Researcher: The binder covers a largely hydrophobic helix face with acidic edges, plus a neighbouring loop, on a bacterial DNA-binding response regulator of the OmpR family.

The target sequence, possibly a single domain, is: MDLPKSRVLLVEDEAMIAMALEDALTEAGFAVELANDAATAIDQLERGHDKVVAVVTDIRMPGSHSGWDVGRRARELRSDIPVIYCSGDKASEWSAQGVPGSIMLHKPFALAQLITAVSQLVNERSGGIHP

The starting 65-residue minibinder is: SDPLKEPLFAEYFAKRRAGRKKGYNEAEQEKVFLKLVKEWKKKYNLSDEKVQEIKDRYDILMNGI

The predicted pose of the binder on its target:
């Protein structure tokens, strides 16, 4: 995809990790919108969730909000938006805190695992027809 | 976390995007990285230990987060 058609909201507070994730998603053909914390991600969703095909969020970030809050707000705004959580140490909370139909990627994970998860959920939302 | 590493990796990912437009495969992209590491070592007078830290960080970023 030479033109960005599918925008992923990437929520990651560590700059070098964000660079690598953005590069992988871009190489896979997604446009990427970056938020460095959950509050910023929530604000971006409120302003333009209709253009977001998936949310990829780290769970633990500085500030008063978490990736759990990002996922919940995304689903309040659009009930079927794909959500992928990335976690090093909060995987046990996913059953209680994760939005229905989300995916949890446990750190460390390969970049290909992320691309597969995003593509799978985006494809499932579109009824098996890739936009 | 390392203030020196962030600008270095920002430079690399910019060159990686340019290499992608040229059709570079992963081996060619790694050569770009290693050339940059040599340039950075000279420019910033980096120790061998710091160079290895940068290479180790590259491996983590490119192969598993």
């Amino acid at each position: 995809m030479d033109l960005p058609k599918s925008r992923v909201l990437l929520v990651e507070d560590e700059a070098m990790i964000a660079m690598a994730l953005e590069d992988a998603l871009t190489e896979a053909g997604f446009a990427v919108e970056l938020a460095n914390d959950a509050a910023t991600a929530i604000d971006q969703l409120e302003r333009g969730h209709d253009k977001v095909v998936a949310v990829v969020t780290d769970i633990r970030m500085p500030g008063s909000h978490s990736g759990w809050d990002v996922g919940r707000r995304a689903r309040e705004l659009r009930s079927d938006i794909p959500v992928i959580y990335c976690s090093g140490d909060k995987a046990s909370e996913w059953s209680a805190q994760g939005v229905p139909g989300s995916i949890m990627l446990h750190k460390p994970f390969a970049l290909a695992q992320l691309i597969t998860a995003v593509s799978q959920l985006v494809n499932e939302r579109s009824g098996g027809i890739h936009p | 976390s390392d203030p020196l590493k962030e600008p270095l990796f920002a430079e690399y990912f910019a060159k990686r995007r340019a290499g992608r437009k040229k059709g570079y495969n992963e081996a060619e992209q790694e050569k770009v990285f290693l050339k940059l590491v040599k340039e950075w070592k000279k420019k910033y007078n980096l120790s061998d230990e710091k160079v290895q830290e940068i290479k180790d960080r590259y491996d983590i970023l490119m192969n598993g987060i």

How do they meet?

Modeller: The structures and binding changes here are all computed predictions, not observations. The binder's first helix runs along the target's Ala15, Met16, Met19 and Ala20 towards the acidic Asp23 and Glu27. Its third helix meets the target's Glu14, Met16, Ile17 and Ala20, and its tail reaches Ile17, Leu21, Phe109 and Leu111. Every swap is in the binder, and each candidate is compared with the parent sequence, the best design so far.

Researcher: Assume lysine is introduced in place of Arg20. Is binding predicted to drop?

Modeller: Yes, it's predicted to drop. This first-helix arginine forms a salt bridge with the target's Asp23 and rests against Glu27. Lysine bridges to both and adds a hydrogen bond to the Asp23 backbone, so the contacts don't explain the loss. Arg20 stays.

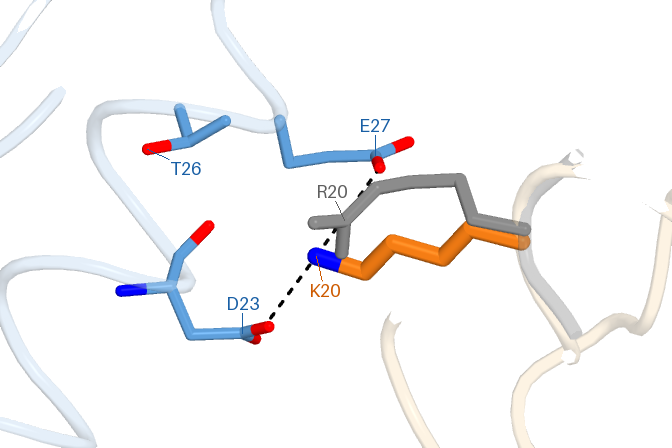
Lysine (orange, new) in place of Arg20 (gray, old), with the target's Asp23, Thr26 and Glu27 in blue. Dashes in these pictures mark polar contacts in a single prediction; some don't hold up in repeat predictions, and the text doesn't count them.

Researcher: Does binding get worse or better with tyrosine in place of Met62?

Modeller: Far worse, most likely. Met62, in the third helix, only grazes the target's Leu111, yet with tyrosine no reliable bound arrangement emerges. The rigid ring may not fit where a flexible chain does.

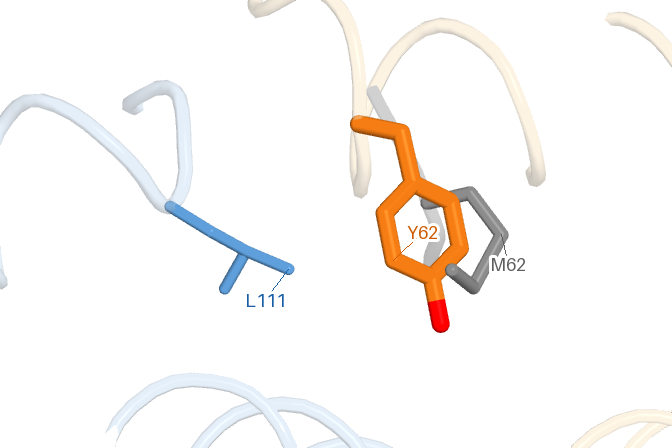
Tyrosine in place of Met62, with the target's Leu111.

Researcher: True or false: lysine in place of Arg20, with tyrosine in place of Arg57, strengthens binding.

Modeller: False; predicted binding gets weaker. Lys20 again pairs with the target's Asp23 and Glu27. In the third helix, Tyr57 still lies against the target's Met16 but gives up arginine's salt bridge to Glu14. Since the lysine is unfavorable alone, the tyrosine can't be singled out for blame.

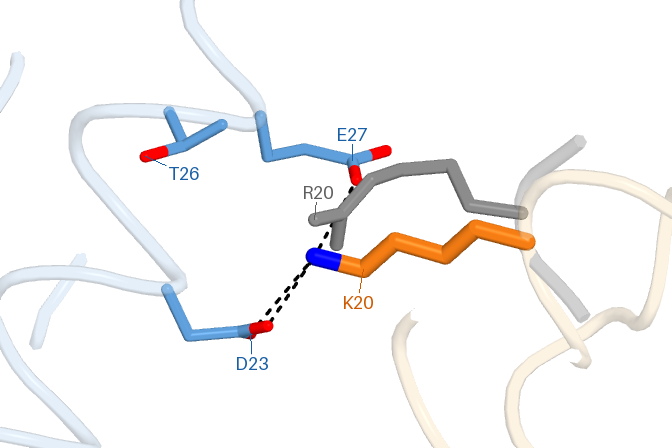
Lysine in place of Arg20, with the target's Asp23, Thr26 and Glu27.

Researcher: What happens to binding if we go with arginine in place of Glu6 and leucine in place of Ile65?

Modeller: Nothing really; it's predicted to be roughly unchanged. Position 6 touches the target's Ala15 with either charge. At the tail, leucine keeps isoleucine's contacts with the target's Ile17, Leu21 and Leu111, and the backbone hydrogen bond to Phe109. Neither swap is kept.

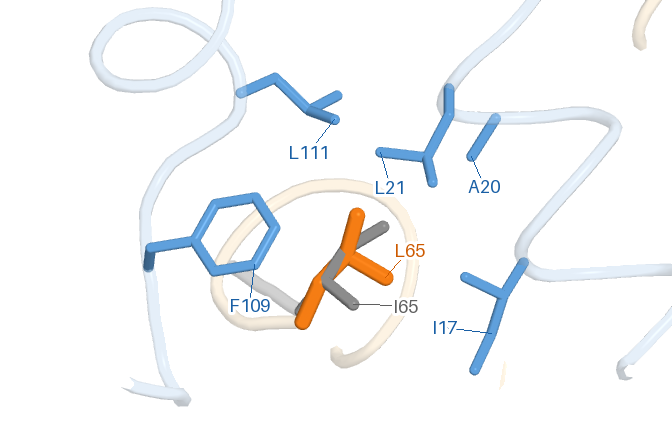
Leucine in place of Ile65, with the target's Ile17, Leu21, Phe109 and Leu111.

Researcher: Assume tryptophan goes in place of Ala10. Is binding predicted to drop?

Modeller: Yes, it's predicted to drop steeply. Ala10 sits in the first helix directly against the target's Met19, and the candidate has no dependable placement on the target. A space suited to a methyl group probably can't hold an indole ring.

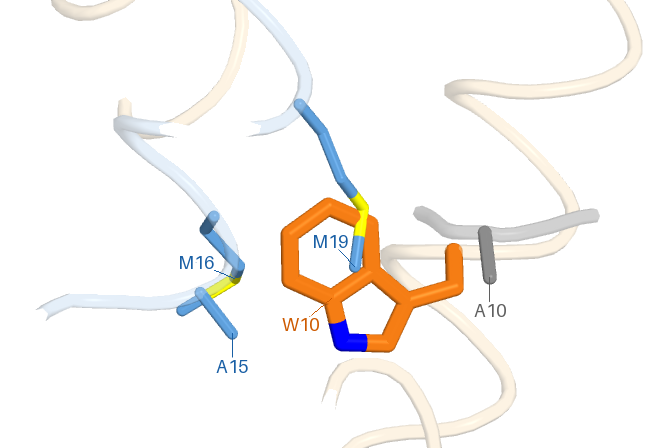
Tryptophan in place of Ala10, laid onto the parent sequence's pose, with the target's Ala15, Met16 and Met19.

Researcher: Can you tell me whether binding gets worse or better with methionine in place of Lys5?

Modeller: Better, most likely. Both residues lean on the target's Met16 from the start of the first helix, but methionine is uncharged, which plausibly suits that nonpolar neighbour. The binder's Arg16 also gains packing against the target's Asp23. Met5 joins the parent sequence.

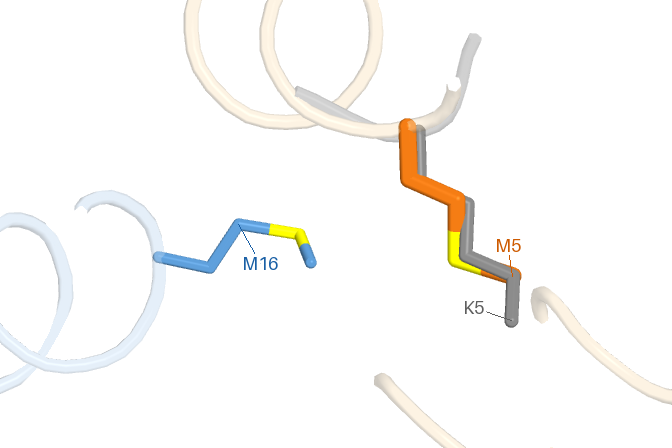
Methionine in place of Lys5, with the target's Met16.

Researcher: True or false: tyrosine in place of Arg16, with isoleucine in place of Leu61, strengthens binding.

Modeller: False; modelled binding gets much weaker. Arg16 forms a salt bridge from the first helix to the target's Asp23, while Leu61 in the third covers the target's Met16, Ile17 and Ala20. With both replaced, the complex becomes uncertain. The lost charge, isoleucine's branching near the backbone, or both could be responsible.

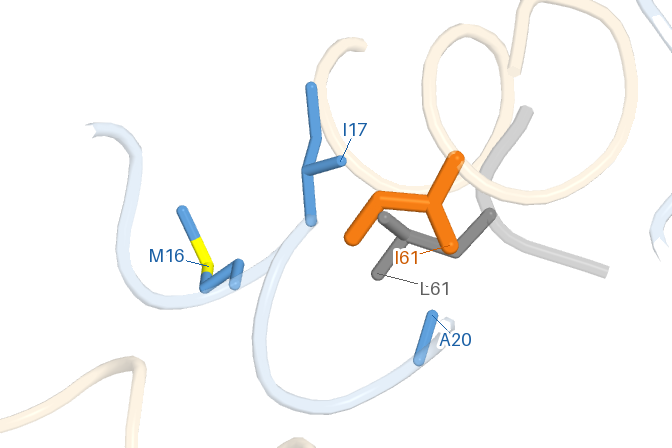
Isoleucine in place of Leu61, with the target's Met16, Ile17 and Ala20.

Researcher: What happens if we go with proline in place of Ile65?

Modeller: Predicted binding is roughly unchanged. Proline keeps contact with the target's Ile17 and Leu111 and packs against Phe109, but loses Leu21 and the backbone hydrogen bond. The binder's Arg16 also loses its packing on the target's Asp23. The tail seems to tolerate a smaller nonpolar residue, though this candidate isn't adopted.

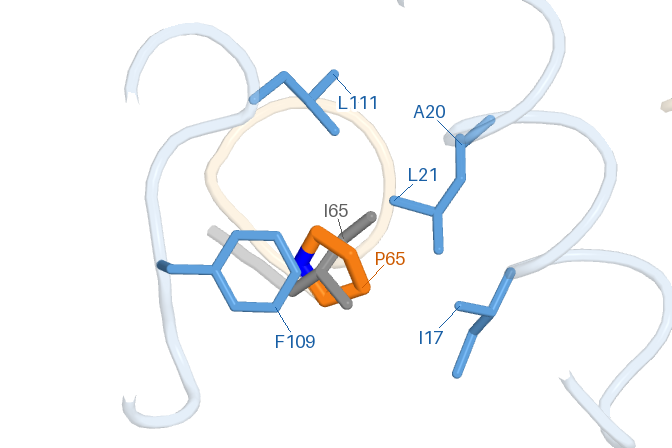
Proline in place of Ile65, with the target's Ile17, Leu21, Phe109 and Leu111.

Researcher: Assume glutamate is introduced in place of Lys35. Is binding predicted to drop?

Modeller: No, it's predicted to stay level. This second-helix position has no lasting contact with the target in either form, which probably explains why reversing its charge matters little. Lys35 stays.

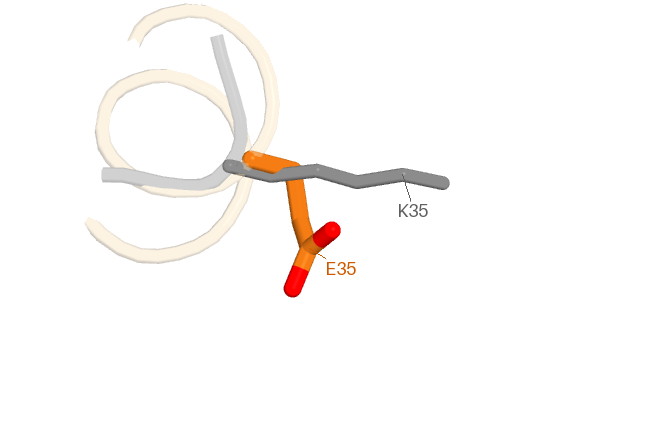
Glutamate in place of Lys35, with no target residue close enough to draw.

Researcher: Is binding worse or better with aspartate in place of Gly64?

Modeller: Most likely neither. This tail glycine brushes the target's Pro108 and Phe109. Aspartate also skims Ala110, and the binder's Ile65 gains packing on the target's Phe109, but these additions appear too light to matter. Gly64 stays.

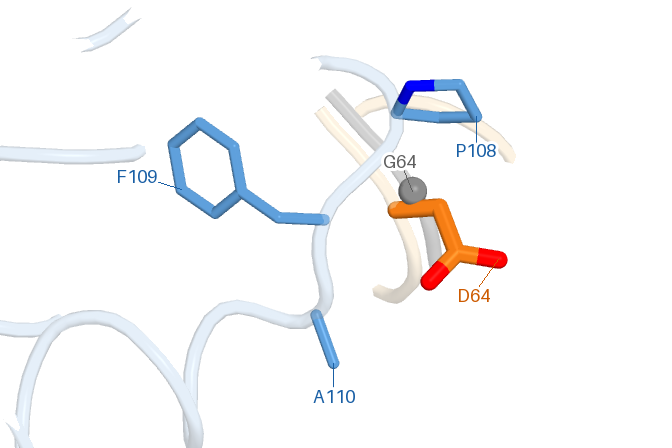
Aspartate in place of Gly64, with the target's Pro108, Phe109 and Ala110.

Researcher: True or false: lysines in place of both Pro3 and Met5 strengthen binding.

Modeller: False; binding is expected to get much weaker. Lys5 still touches the target's Met16, but undoes the earlier favorable swap. Position 3, in the opening loop, makes no consistent target contact either way. The loss looks larger than the earlier gain, so replacing the proline may add a cost that the contacts don't reveal.

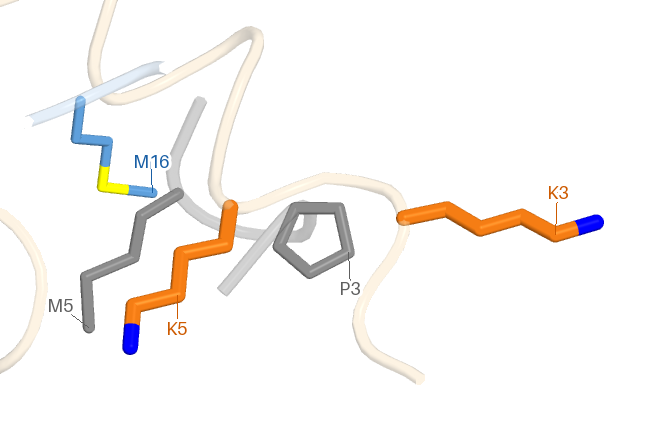
Lysines in place of Met5 and Pro3, with the target's Met16.

Researcher: What happens with isoleucine in place of Phe13 and histidine in place of Arg20?

Modeller: Predicted binding gets far weaker. Phe13 spreads its ring from the first helix across the target's Met19, Ala20 and Asp23, and the binder's Arg20 pairs with that same aspartate. This candidate can't be placed with confidence. Isoleucine offers less surface and histidine is mostly uncharged, so either could contribute.

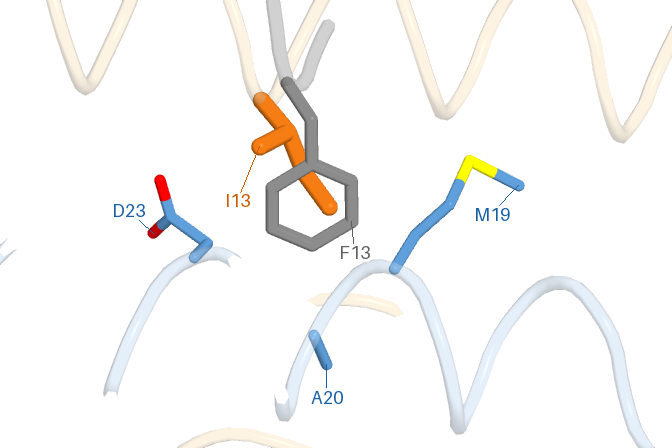
Isoleucine in place of Phe13, with the target's Met19, Ala20 and Asp23.

Researcher: Assume arginine goes in place of Phe13 and glutamate in place of Ile65. Is binding predicted to drop?

Modeller: Yes, it's predicted to drop sharply, and no convincing complex emerges. Both swaps put charge where the parent sequence covers nonpolar target residues: Met19 and Ala20 at one site, Ile17, Leu21 and Leu111 at the other. Burying charge is probably costly, though the two effects can't be separated.

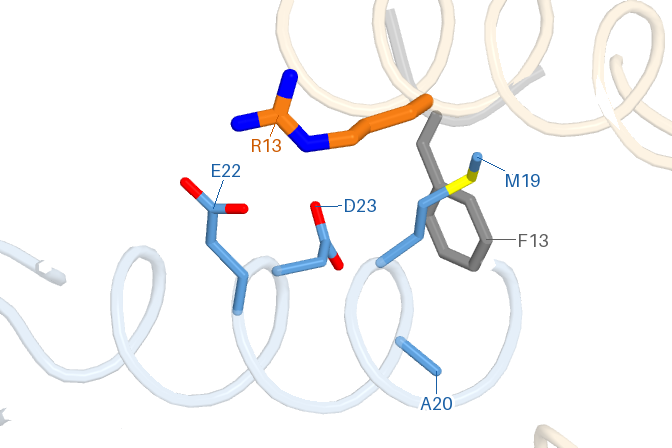
Arginine in place of Phe13, laid onto the parent sequence's pose, with the target's Met19, Ala20, Glu22 and Asp23.

Researcher: Does binding get worse or better with threonine in place of Asn25 and lysine in place of Arg57?

Modeller: Most likely neither. Position 25 is in a loop that doesn't engage the target. In the current parent sequence, Arg57 simply rests on the target's Met16, without its initial salt bridge, and lysine's long chain does likewise. The binder's Arg16 loses packing on the target's Asp23 at no evident cost. Neither swap is kept.

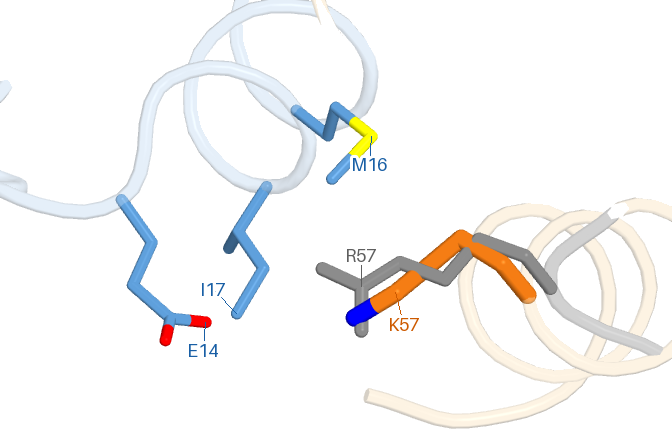
Lysine in place of Arg57, with the target's Glu14, Met16 and Ile17.

Researcher: True or false: phenylalanines in place of Leu8 and Tyr44 strengthen binding.

Modeller: False; computed binding is essentially unchanged. These positions, in the first and second helices, have no sustained contact with the target before or after, so the new rings appear to add nothing to the interface. The parent sequence stands.

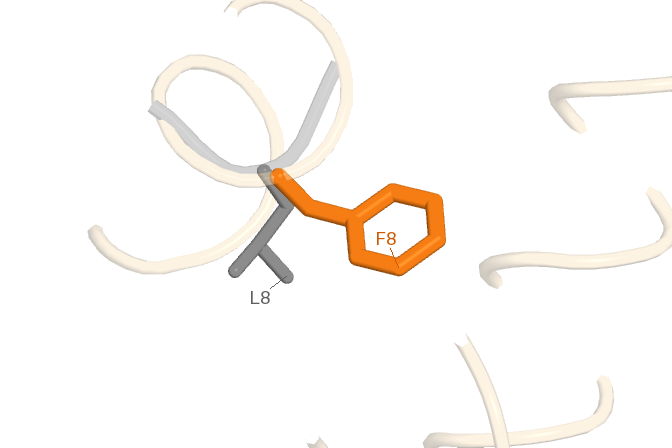
Phenylalanine in place of Leu8, with no target residue close enough to draw.

Researcher: What happens if we go with tryptophan in place of Ile65?

Modeller: Binding is predicted to get weaker. Tryptophan retains the target's Ile17 and Leu21 and the backbone bond to Phe109, and adds packing on Lys107 and Phe109, but loses Leu111. Isoleucine, leucine and proline all reach that target leucine, suggesting that the large ring fits this patch less well despite touching more of it.

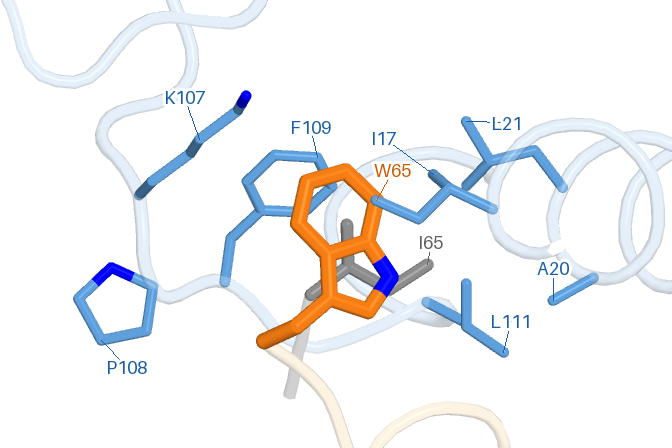
Tryptophan in place of Ile65, with the target's Ile17, Leu21, Lys107, Phe109 and Leu111.

Researcher: Assume tyrosine goes in place of Arg16 and phenylalanine in place of Leu61. Is binding predicted to drop?

Modeller: Yes, a large drop is predicted, with no trustworthy bound structure. Tyrosine can't form the salt bridge to the target's Asp23, and phenylalanine may crowd the target's Met16, Ile17 and Ala20. Both candidates that alter Leu61 also carry Tyr16, so the tyrosine alone could account for both losses.

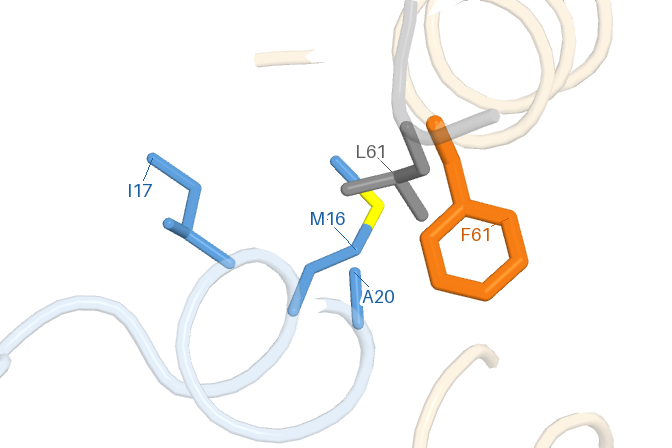
Phenylalanine in place of Leu61, with the target's Met16, Ile17 and Ala20.

Researcher: Is binding worse or better with methionine in place of Arg57 and proline in place of Ile65?

Modeller: Better, most likely. Met57 lies against the target's Met16 as arginine does, but without a charge. Pro65 gives up the target's Ile17 and Leu21, packs against Phe109 and Leu111, and here keeps the backbone hydrogen bond to Phe109. Proline alone is about neutral, so the gain plausibly comes from the methionine or from the pairing. Both swaps enter the parent sequence.

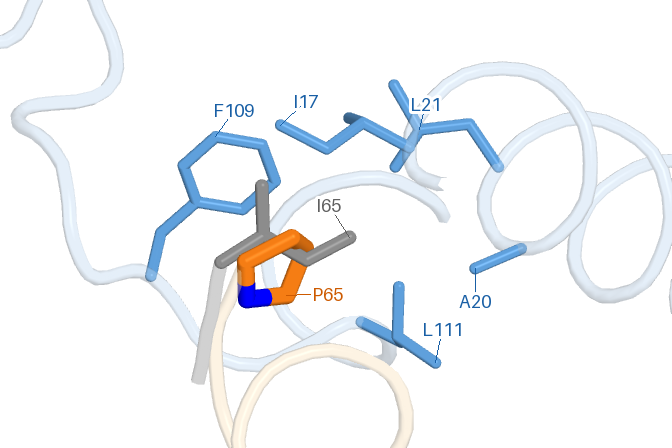
Proline in place of Ile65, with the target's Ile17, Leu21, Phe109 and Leu111.

Researcher: True or false: glutamine in place of Leu8, with glutamate in place of Ala18, strengthens binding.

Modeller: False; predicted binding is essentially unchanged. Neither first-helix position holds a stable contact with the target, before or after. The binder's Arg16 gains a salt bridge to the target's Glu27 without apparent benefit, and the swaps aren't kept.

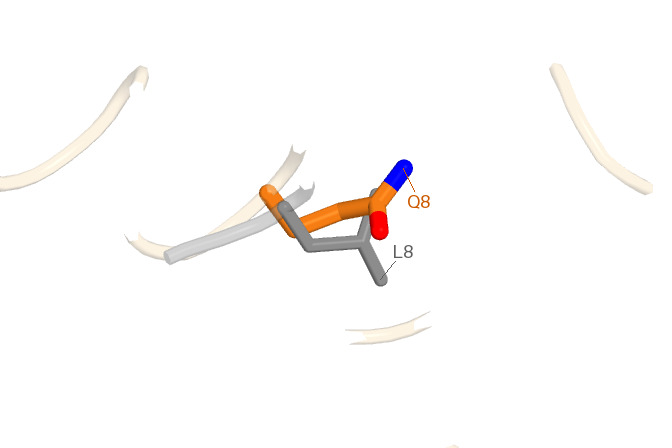
Glutamine in place of Leu8, with no target residue close enough to draw.

Researcher: Which design comes out best overall?

Modeller: The one with methionine in place of Lys5, methionine in place of Arg57 and proline in place of Ile65. It's predicted to bind far better than the starting design, and its interface is modelled with confidence.

Its sequence is: SDPLMEPLFAEYFAKRRAGRKKGYNEAEQEKVFLKLVKEWKKKYNLSDEKVQEIKDMYDILMNGP

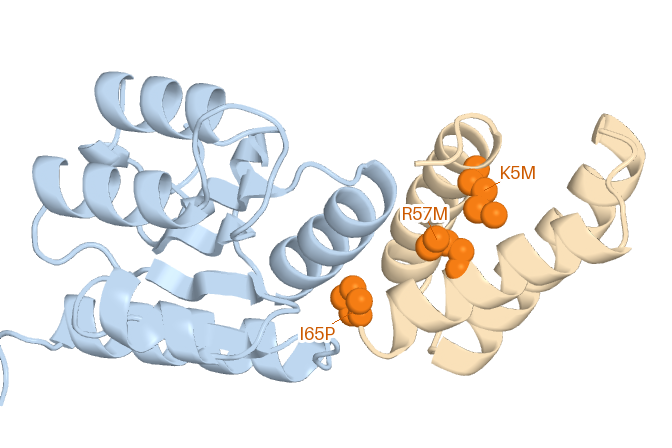
The whole final complex, with the target pale blue, the binder pale orange and the side chains that differ from the start as orange spheres.

Researcher: So what does this target want from a binder?

Modeller: The predictions favor a nonpolar surround for the target's Met16, supplied by the binder's Met5, Phe9, Met57 and Leu61. Both improvements replace a positive side chain there with methionine. Over the target's Met19, they favor keeping a small residue at binder position 10 and probably an aromatic ring at 13.

Positive charge seems to belong at the acidic edge, where the binder's Arg16 and Arg20 pair with the target's Asp23, and arginine is preferred to lysine at 20. At binder position 65, a compact nonpolar residue that reaches the target's Leu111 and sits beside Phe109 is favored. The case for the binder's Phe13, Arg16 and Leu61 rests on paired swaps, and for Phe9 on contacts alone.

The predictions argue against large rings at binder positions 10, 62 and 65, and against moving charge onto the hydrophobic face. Swaps away from the interface offer no predicted gain, and extra contacts alone don't guarantee one.